# Sequence variants of a minibinder against tRNA (guanine(46)-N(7))-methyltransferase

The target is tRNA (guanine(46)-N(7))-methyltransferase from Bilateria.

Target sequence: MVQETGSISLPQKRYYRQRAHSNPIADHCFDYPAHPDDVDWQEMYPNITSDQCVEFADIGCGYGGFLVTLGEMFADRFAIGLEIRVKVSDYVMDRIKALRTLHPGKYNNIACLRTNAMKYLPNYFRKAQLDKMFFSLP

Starting binder sequence: MIVFEWKAFYEPVKEFQAAYRVLEKDYLKTGDEKREKEALKRKLEEMLKKYSDPNVQGFLRGFLLYLASV

This is the structural model for those sequences.
Amino acid sequence: MVQETGSISLPQKRYYRQRAHSNPIADHCFDYPAHPDDVDWQEMYPNITSDQCVEFADIGCGYGGFLVTLGEMFADRFAIGLEIRVKVSDYVMDRIKALRTLHPGKYNNIACLRTNAMKYLPNYFRKAQLDKMFFSLP
Amino acid sequence: MIVFEWKAFYEPVKEFQAAYRVLEKDYLKTGDEKREKEALKRKLEEMLKKYSDPNVQGFLRGFLLYLASV
């Protein structure tokens, strides 16, 4: 019998800030696919089918506030947040994991990818794939 | 928030990606991240002069903002 005490809380941003010992960008070499067909989308999106694809990209998604809103607004569409900073992207990944656990059946349509979007967008997305891209302004 | 329709802008993104990869190779030799960012900025400014379509202009300006954030 699973107890409620196994619950997950949302991550707190103060624990994901860069620290003095952090080397968040040691090189410019990111792992990336040669082609979008090489991406394991099902690993990122548990319920994605072969007839579906990511249609919204939030470039530089930060801590994921807008990405979560996108997921809520377009629950039947798939969105991805792209963030290059390792600690920030880790926060978003943990946030999504917590949201999925706290709200069964929700937030399976959003994910976060640590990448350099300026360099690797064509490696992840086909010419006609994305409906919209978003750049968050401070 | 800037919103763009990707379908129309795939080719400029490919052009920028190709340029970025060349500049990254230079960075790997020099270790000069500031030089790489300045060169990327100059490339985006060059492309802003090349592409007159206002939607492509907005797209390229989005990359300039993204570059400034990293």
């Amino acid at each position: 019998m699973v107890q409620e005490t196994g619950s997950i809380s949302l991550p707190q941003k103060r624990y994901y800030r860069q620290r003095a010992h952090s080397n968040p960008i040691a090189d410019h070499c990111f792992d990336y696919p040669a082609h979008p067909d090489d991406v394991d989308w099902q690993e990122m999106y548990p319920n994605i089918t072969s007839d579906q694809c990511v249609e919204f990209a939030d470039i530089g998604c930060g801590y994921g506030g807008f990405l979560v809103t996108l997921g809520e607004m377009f629950a039947d569409r798939f969105a991805i947040g792209l963030e290059i900073r390792v600690k920030v992207s880790d926060y978003v990944m943990d946030r999504i994991k917590a949201l999925r656990t706290l709200h069964p059946g929700k937030y399976n349509n959003i994910a976060c990818l640590r990448t350099n979007a300026m360099k690797y967008l064509p490696n992840y997305f086909r010419k006609a794939q994305l409906d919209k891209m978003f750049f968050s302004l401070p | 928030m800037i919103v763009f329709e990707w379908k129309a802008f795939y080719e400029p993104v490919k052009e920028f990606q190709a340029a970025y990869r060349v500049l990254e190779k230079d960075y790997l030799k020099t270790g000069d991240e500031k030089r790489e960012k300045e060169a990327l900025k100059r490339k985006l400014e060059e492309m802003l002069k090349k592409y007159s379509d206002p939607n492509v202009q907005g797209f390229l300006r989005g990359f300039l903002l993204y570059l400034a954030s990293v």

All structures and outcomes described here are computational predictions, and none has been tested experimentally.

## 1. L44D

L44D is predicted to make the binder less sticky toward the target. Binder L44, in helix 2, only grazes target M118, yet the variant cannot be placed on the target with confidence. A charge here may disturb the binder's own hydrophobic packing. The starting design is kept.

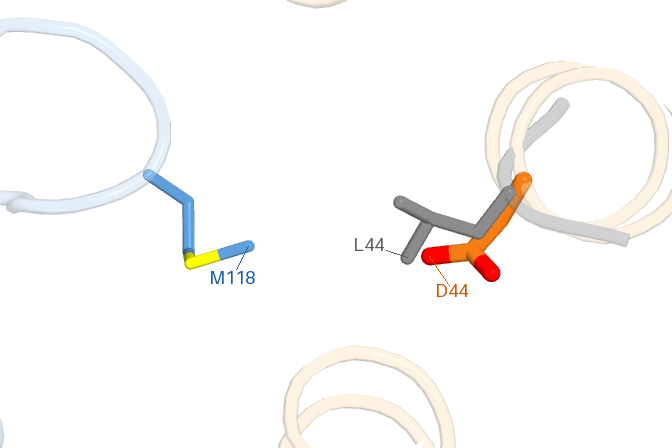
L44D near target M118, with the old side chain in gray, the new one in orange and the target in blue. Here and below, any dashes link polar atoms that lie close in one sampled model; the text counts only contacts that most of the models share.

## 2. F16I

With F16I, the modelled binder engages the target about as readily as before. Both side chains rest against target M118 from helix 1, suggesting that an aromatic ring is unnecessary. Elsewhere, binder Y27 gains contact with target A26, and binder E11 loses its salt bridge to target K127. The mutation is not carried forward.

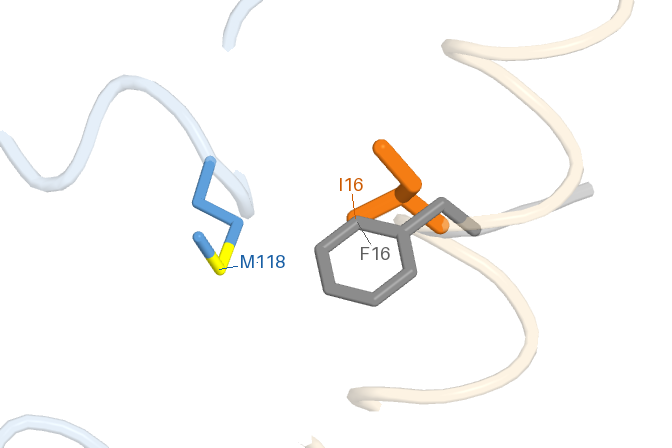
F16I beside target M118.

## 3. E5Q and E24L

According to the model, E5Q with E24L severely impairs recognition of the target. Binder E5, in the strand, and E24, in helix 1, originally form salt bridges with target K132 and K119, respectively. The pair removes both negative charges, and no reliable binding mode emerges. Their separate effects are unresolved, and neither is kept.

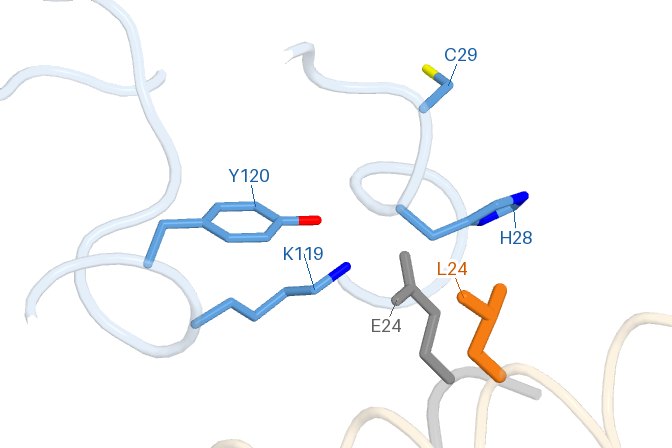
E24L with target H28, C29, K119 and Y120.

## 4. L44M

The L44M form is predicted to perform worse than the best design so far, and is set aside. Its position on the target is uncertain, although methionine is hydrophobic. The marginal contact between binder L44 and target M118 explains little; since aspartate also fares worse, leucine's shape may matter to the binder's fold.

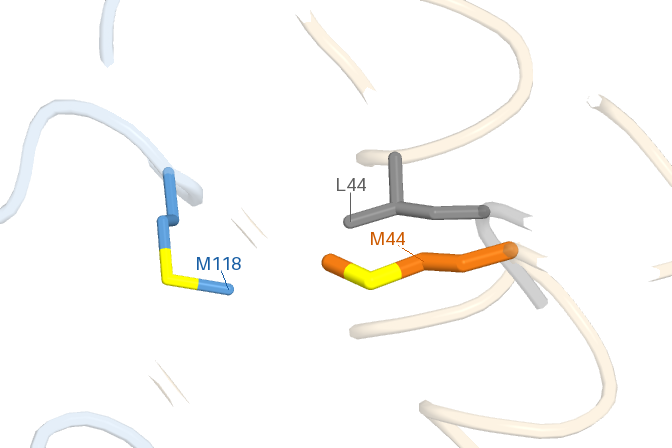
L44M near target M118.

## 5. Y66N

After Y66N, computed affinity roughly holds. Binder Y66, in helix 3, lies against target M118, which the shorter asparagine scarcely reaches. New contacts from binder W6 to target F125 and from binder F9 to target M133 may compensate. Tyrosine is retained.

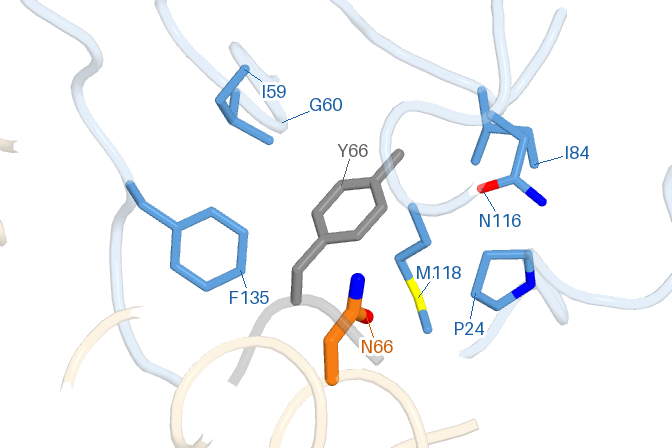
Y66N amid target residues including I59, G60, M118 and F135.

## 6. Q17D

Q17D is expected to weaken binding. From helix 1, binder Q17 hydrogen-bonds to target N123 and the backbone of target K119, and touches target P122. The variant has no dependable placement, plausibly because aspartate is shorter and its charged side chain cannot donate a hydrogen bond. Glutamine stays.

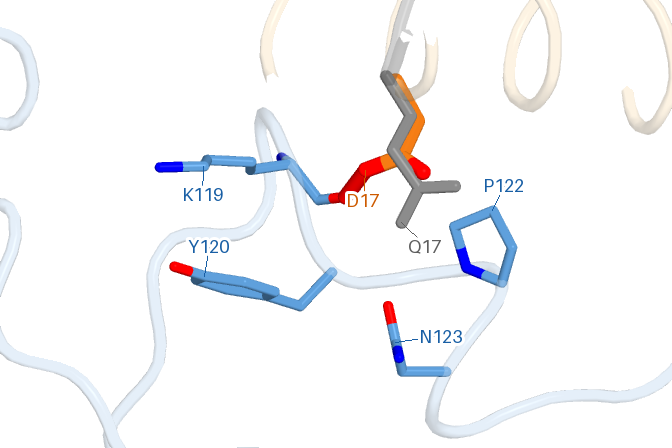
Q17D with target K119, Y120, P122 and N123.

## 7. E24K

E24K renders the modelled binder less sticky toward the target. Binder E24 sits against target H28 and pairs with the positive charge of target K119. Lysine probably turns that attraction into repulsion, and the model finds no convincing complex. The mutation is dropped.

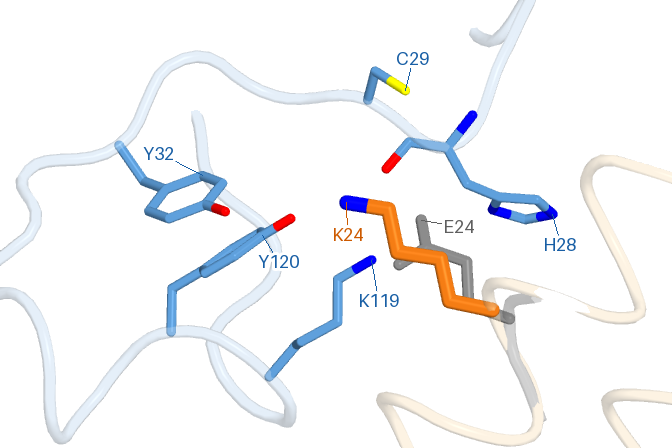
E24K, with the variant overlaid on the earlier design's pose, near target H28, C29, Y32, K119 and Y120.

## 8. R21G

Carrying R21G, the binder is predicted to bind about as readily as before. Binder R21, in helix 1, hydrogen-bonds to target N123, whereas glycine makes no persistent contact. The bond appears dispensable, perhaps because binder Q17 also engages that asparagine. The starting design remains the reference.

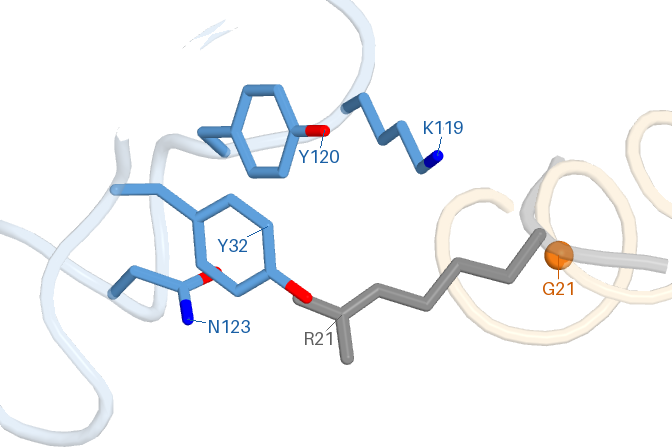
R21G with target Y32, K119, Y120 and N123.

## 9. E36K and F63I

In the model, E36K with F63I impairs recognition of the target. Binder E36, in helix 2, has no lasting target contact, while binder F63, in helix 3, meets the hydrophobic target residues M118, L121 and F135. The variant cannot be positioned reliably. Branched isoleucine may fit this patch poorly, but the charge reversal could also contribute. Neither mutation is kept.

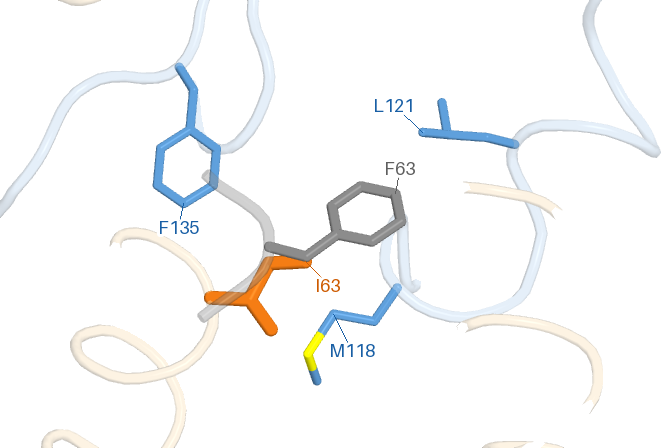
F63I with target M118, L121 and F135.

## 10. M1W

The M1W form is predicted to perform on a par with the best design so far. At the binder's N terminus, either side chain covers target F66 and F134, so the larger ring seems to add little. Changes elsewhere, including a new hydrogen bond from binder Y20 to the target I25 backbone and loss of the binder E11 salt bridge, bring no clear net benefit. Methionine stays.

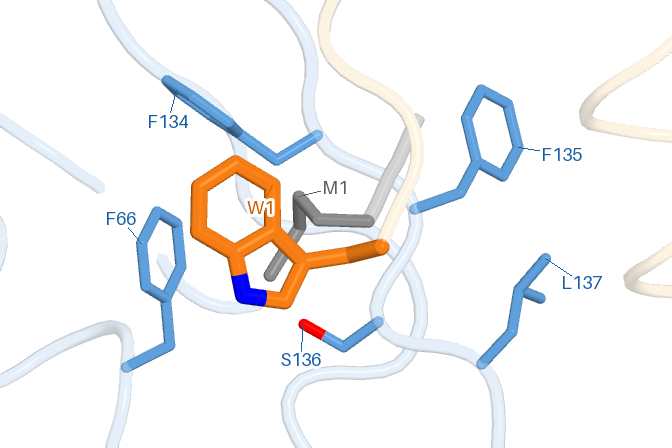
M1W with target F66, F134, F135, S136 and L137.

## 11. E24R

As a result of E24R, predicted affinity decreases. Like lysine, arginine puts a positive charge where binder E24 pairs with target K119, and the bound arrangement becomes uncertain. Both results suggest that the site favors an acid, and glutamate is retained.

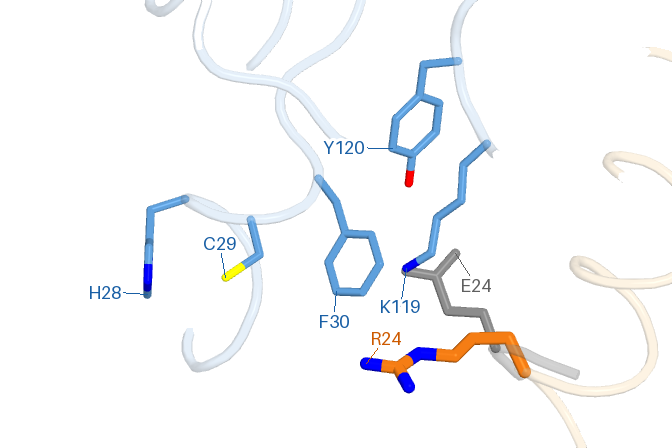
E24R with target H28, C29, F30, K119 and Y120.

## 12. F4V

F4V is expected to strengthen binding greatly, and gives the new best design so far. Binder F4, in the strand, shares a backbone hydrogen bond with target M133 and sets its ring against target M133 and F135. Valine keeps the bond but gives up that packing.

Nearby, binder I2 now touches target F135. Binder W6 gains a backbone hydrogen bond with target D131, while losing its contacts with target L121 and R126. The smaller side chain, which is well suited to β structure, may let the binder's strand pair more fully with the target's.

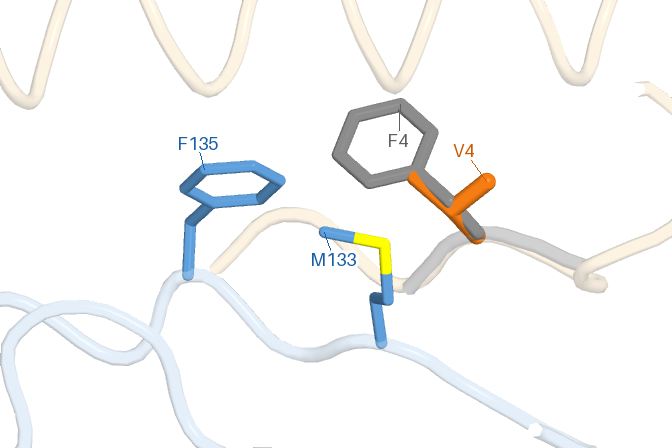
F4V beside target M133 and F135.

## 13. F63M

F63M is predicted to make the binder stickier toward the target, and is carried forward with F4V. In the F4V design, binder F63 contacts target I59, A117, M118, L121 and F135; methionine keeps only M118 and F135. Meanwhile, binder V3 and W6 regain contact with target K132 and L121, respectively. A flexible, unbranched side chain may let the surrounding interface settle better.

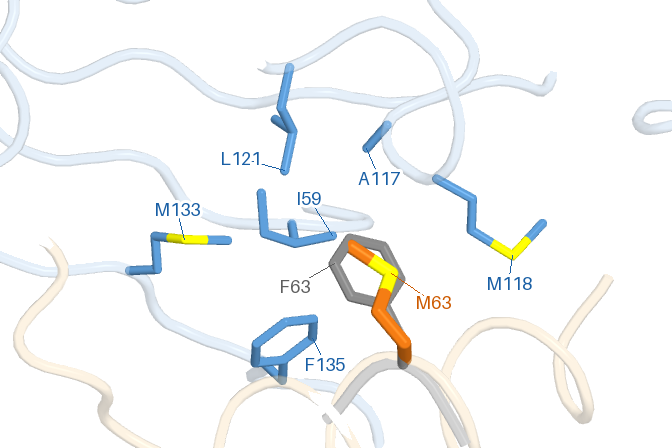
F63M with target I59, A117, M118, L121, M133 and F135.

## 14. L28S

With L28S, the binder is computed to bind much as before. Binder L28, in helix 1, leans on target H28, and serine loses this contact, while binder V4 picks up target F135. The leucine contact seems to contribute little. The mutation is not adopted.

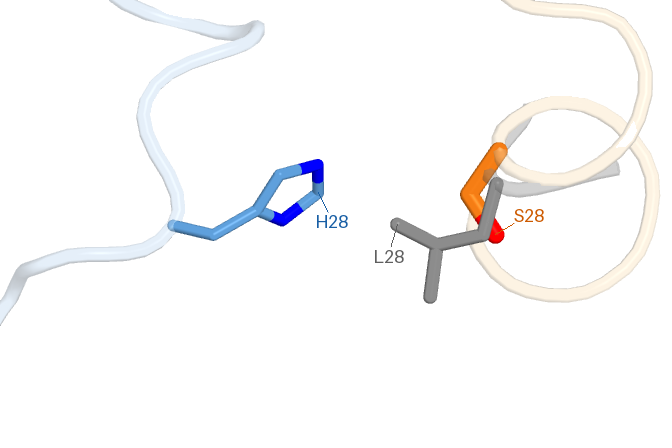
L28S beside target H28.

## 15. F16K

The model indicates that F16K impairs recognition of the target. Binder F16 makes nonpolar contact with target M118, whereas lysine hydrogen-bonds to that residue's backbone. Binder V13 also parts from target L121. Given the earlier tolerance of isoleucine, hydrophobic packing here appears more valuable than the new polar bond. Phenylalanine stays.

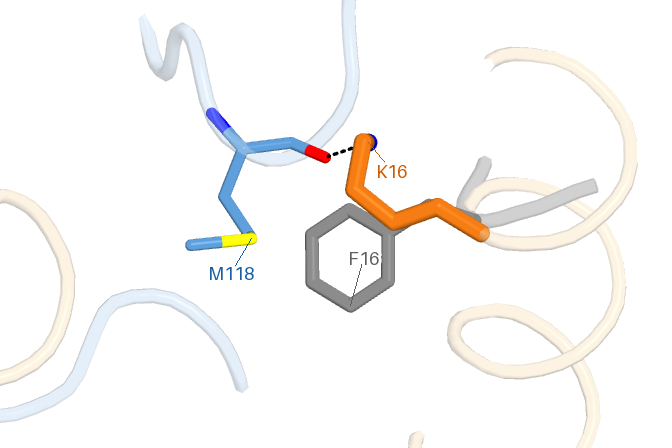
F16K beside target M118.

## 16. E24R on the F4V/F63M background

This E24R form is predicted to perform far worse than the best design so far. Arginine still touches target H28 and hydrogen-bonds to target Y120, but the hydrogen bond to H28 is lost, and the salt bridge with target K119 gives way to neighboring positive charges. Binder V13 and K14 also lose contact with target L121 and P122, suggesting that repulsion shifts helix 1. Glutamate is again retained.

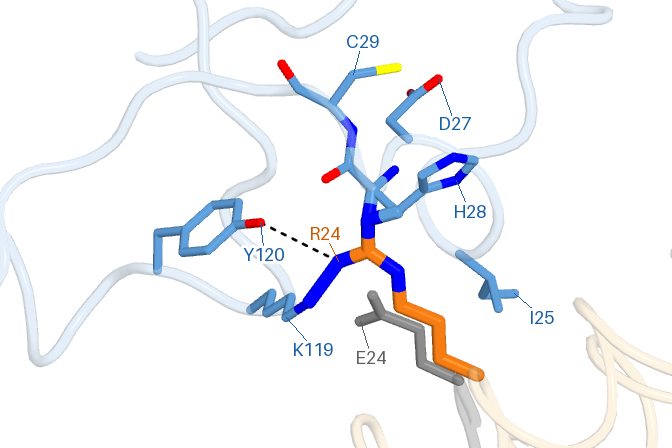
E24R with target I25, D27, H28, C29, K119 and Y120.

## 17. R21I and E36F

Following R21I and E36F, computed affinity increases, and both join the best design so far. Binder I21 gives up arginine's hydrogen bond to target N123 and only brushes target K119. In helix 2, binder E36 hardly reaches target I25 and H28, whereas F36 rests on I25. This hydrophobic contact is a plausible source of the gain, but neither mutation is tested alone.

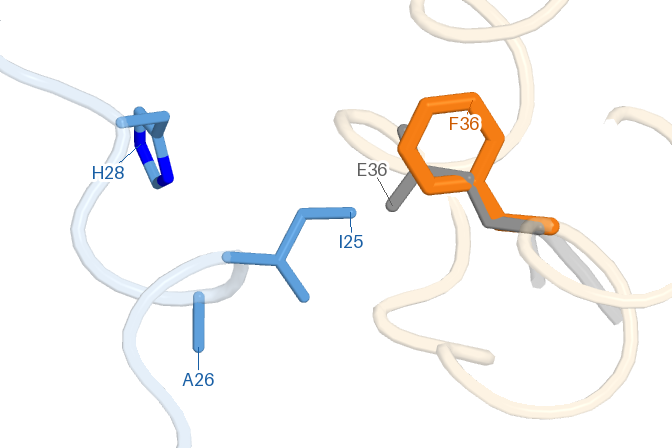
E36F with target I25, A26 and H28.

## 18. E5D and Y66E

E5D with Y66E is expected to weaken binding. Binder E5 now only skims target D131 and K132; aspartate forms a salt bridge with the lysine but also approaches the like charge of D131. Binder W6 loses its backbone bond to that same target aspartate.

Binder Y66 covers target I59, G60, M118 and L137, a nonpolar surface of which glutamate retains only M118. Either the repulsion or the lost packing could account for the result, and neither mutation is kept.

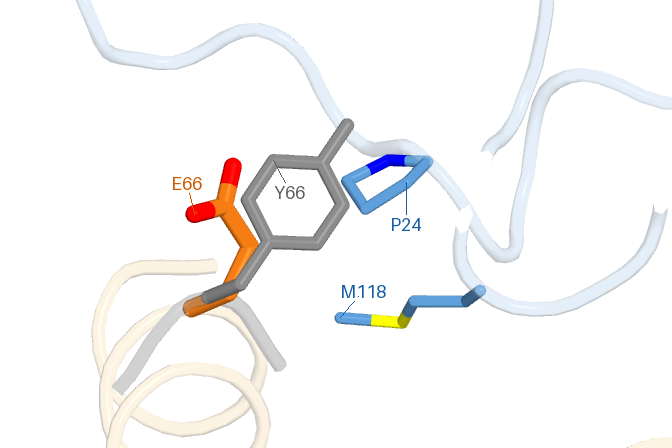
Y66E, with the old binder overlaid on the new pose, near target P24 and M118.

## 19. I2V and V4M

Together, I2V and V4M leave the modelled binder less sticky toward the target. Both strand positions keep their backbone hydrogen bonds. Binder V2 loses isoleucine's packing against target F135, while binder M4 contacts target M133 and F135, as F4 does in the starting design. The backbone bond between binder W6 and target D131 disappears. This fits the idea that bulk at position 4 hinders strand pairing, although I2V may share responsibility. The pair is set aside.

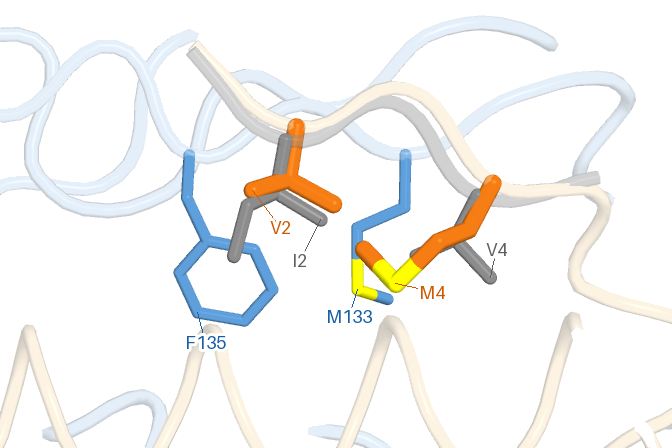
V4M and I2V beside target M133 and F135.

## Final design and target preferences

The best design overall carries F4V, R21I, E36F and F63M. It is predicted to bind far better than the starting design, and its interface is modelled with confidence.

Final binder sequence: MIVVEWKAFYEPVKEFQAAYIVLEKDYLKTGDEKRFKEALKRKLEEMLKKYSDPNVQGFLRGMLLYLASV

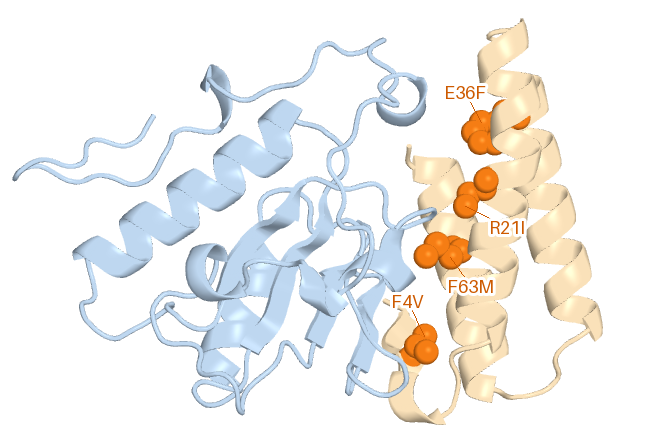
The final complex, with the target in pale blue, the binder in pale orange and the side chains that differ from the start as orange spheres.

The predictions favor a binder whose N-terminal segment pairs with the target backbone, joining binder I2, V4 and W6 to target F135, M133 and D131, respectively. Compact valine is preferred at position 4, even though larger residues there touch more of the target.

Around target M118, they favor hydrophobic side chains: phenylalanine or isoleucine at binder position 16, and methionine at 63. Binder Y66 extends this patch, although asparagine is tolerated in the starting design. Binder F36 against target I25 is favored in combination with I21, while positions 1, 21 and 28 tolerate the single changes tried.

On helix 1, the preferred polar residues are glutamine at position 17, bonding to target K119 and N123, and glutamate at 24, opposite the charge of target K119. The predictions argue against a positive charge at binder position 16 or 24, aspartate at 17, and replacing L44 with aspartate or methionine, even though that leucine hardly meets the target.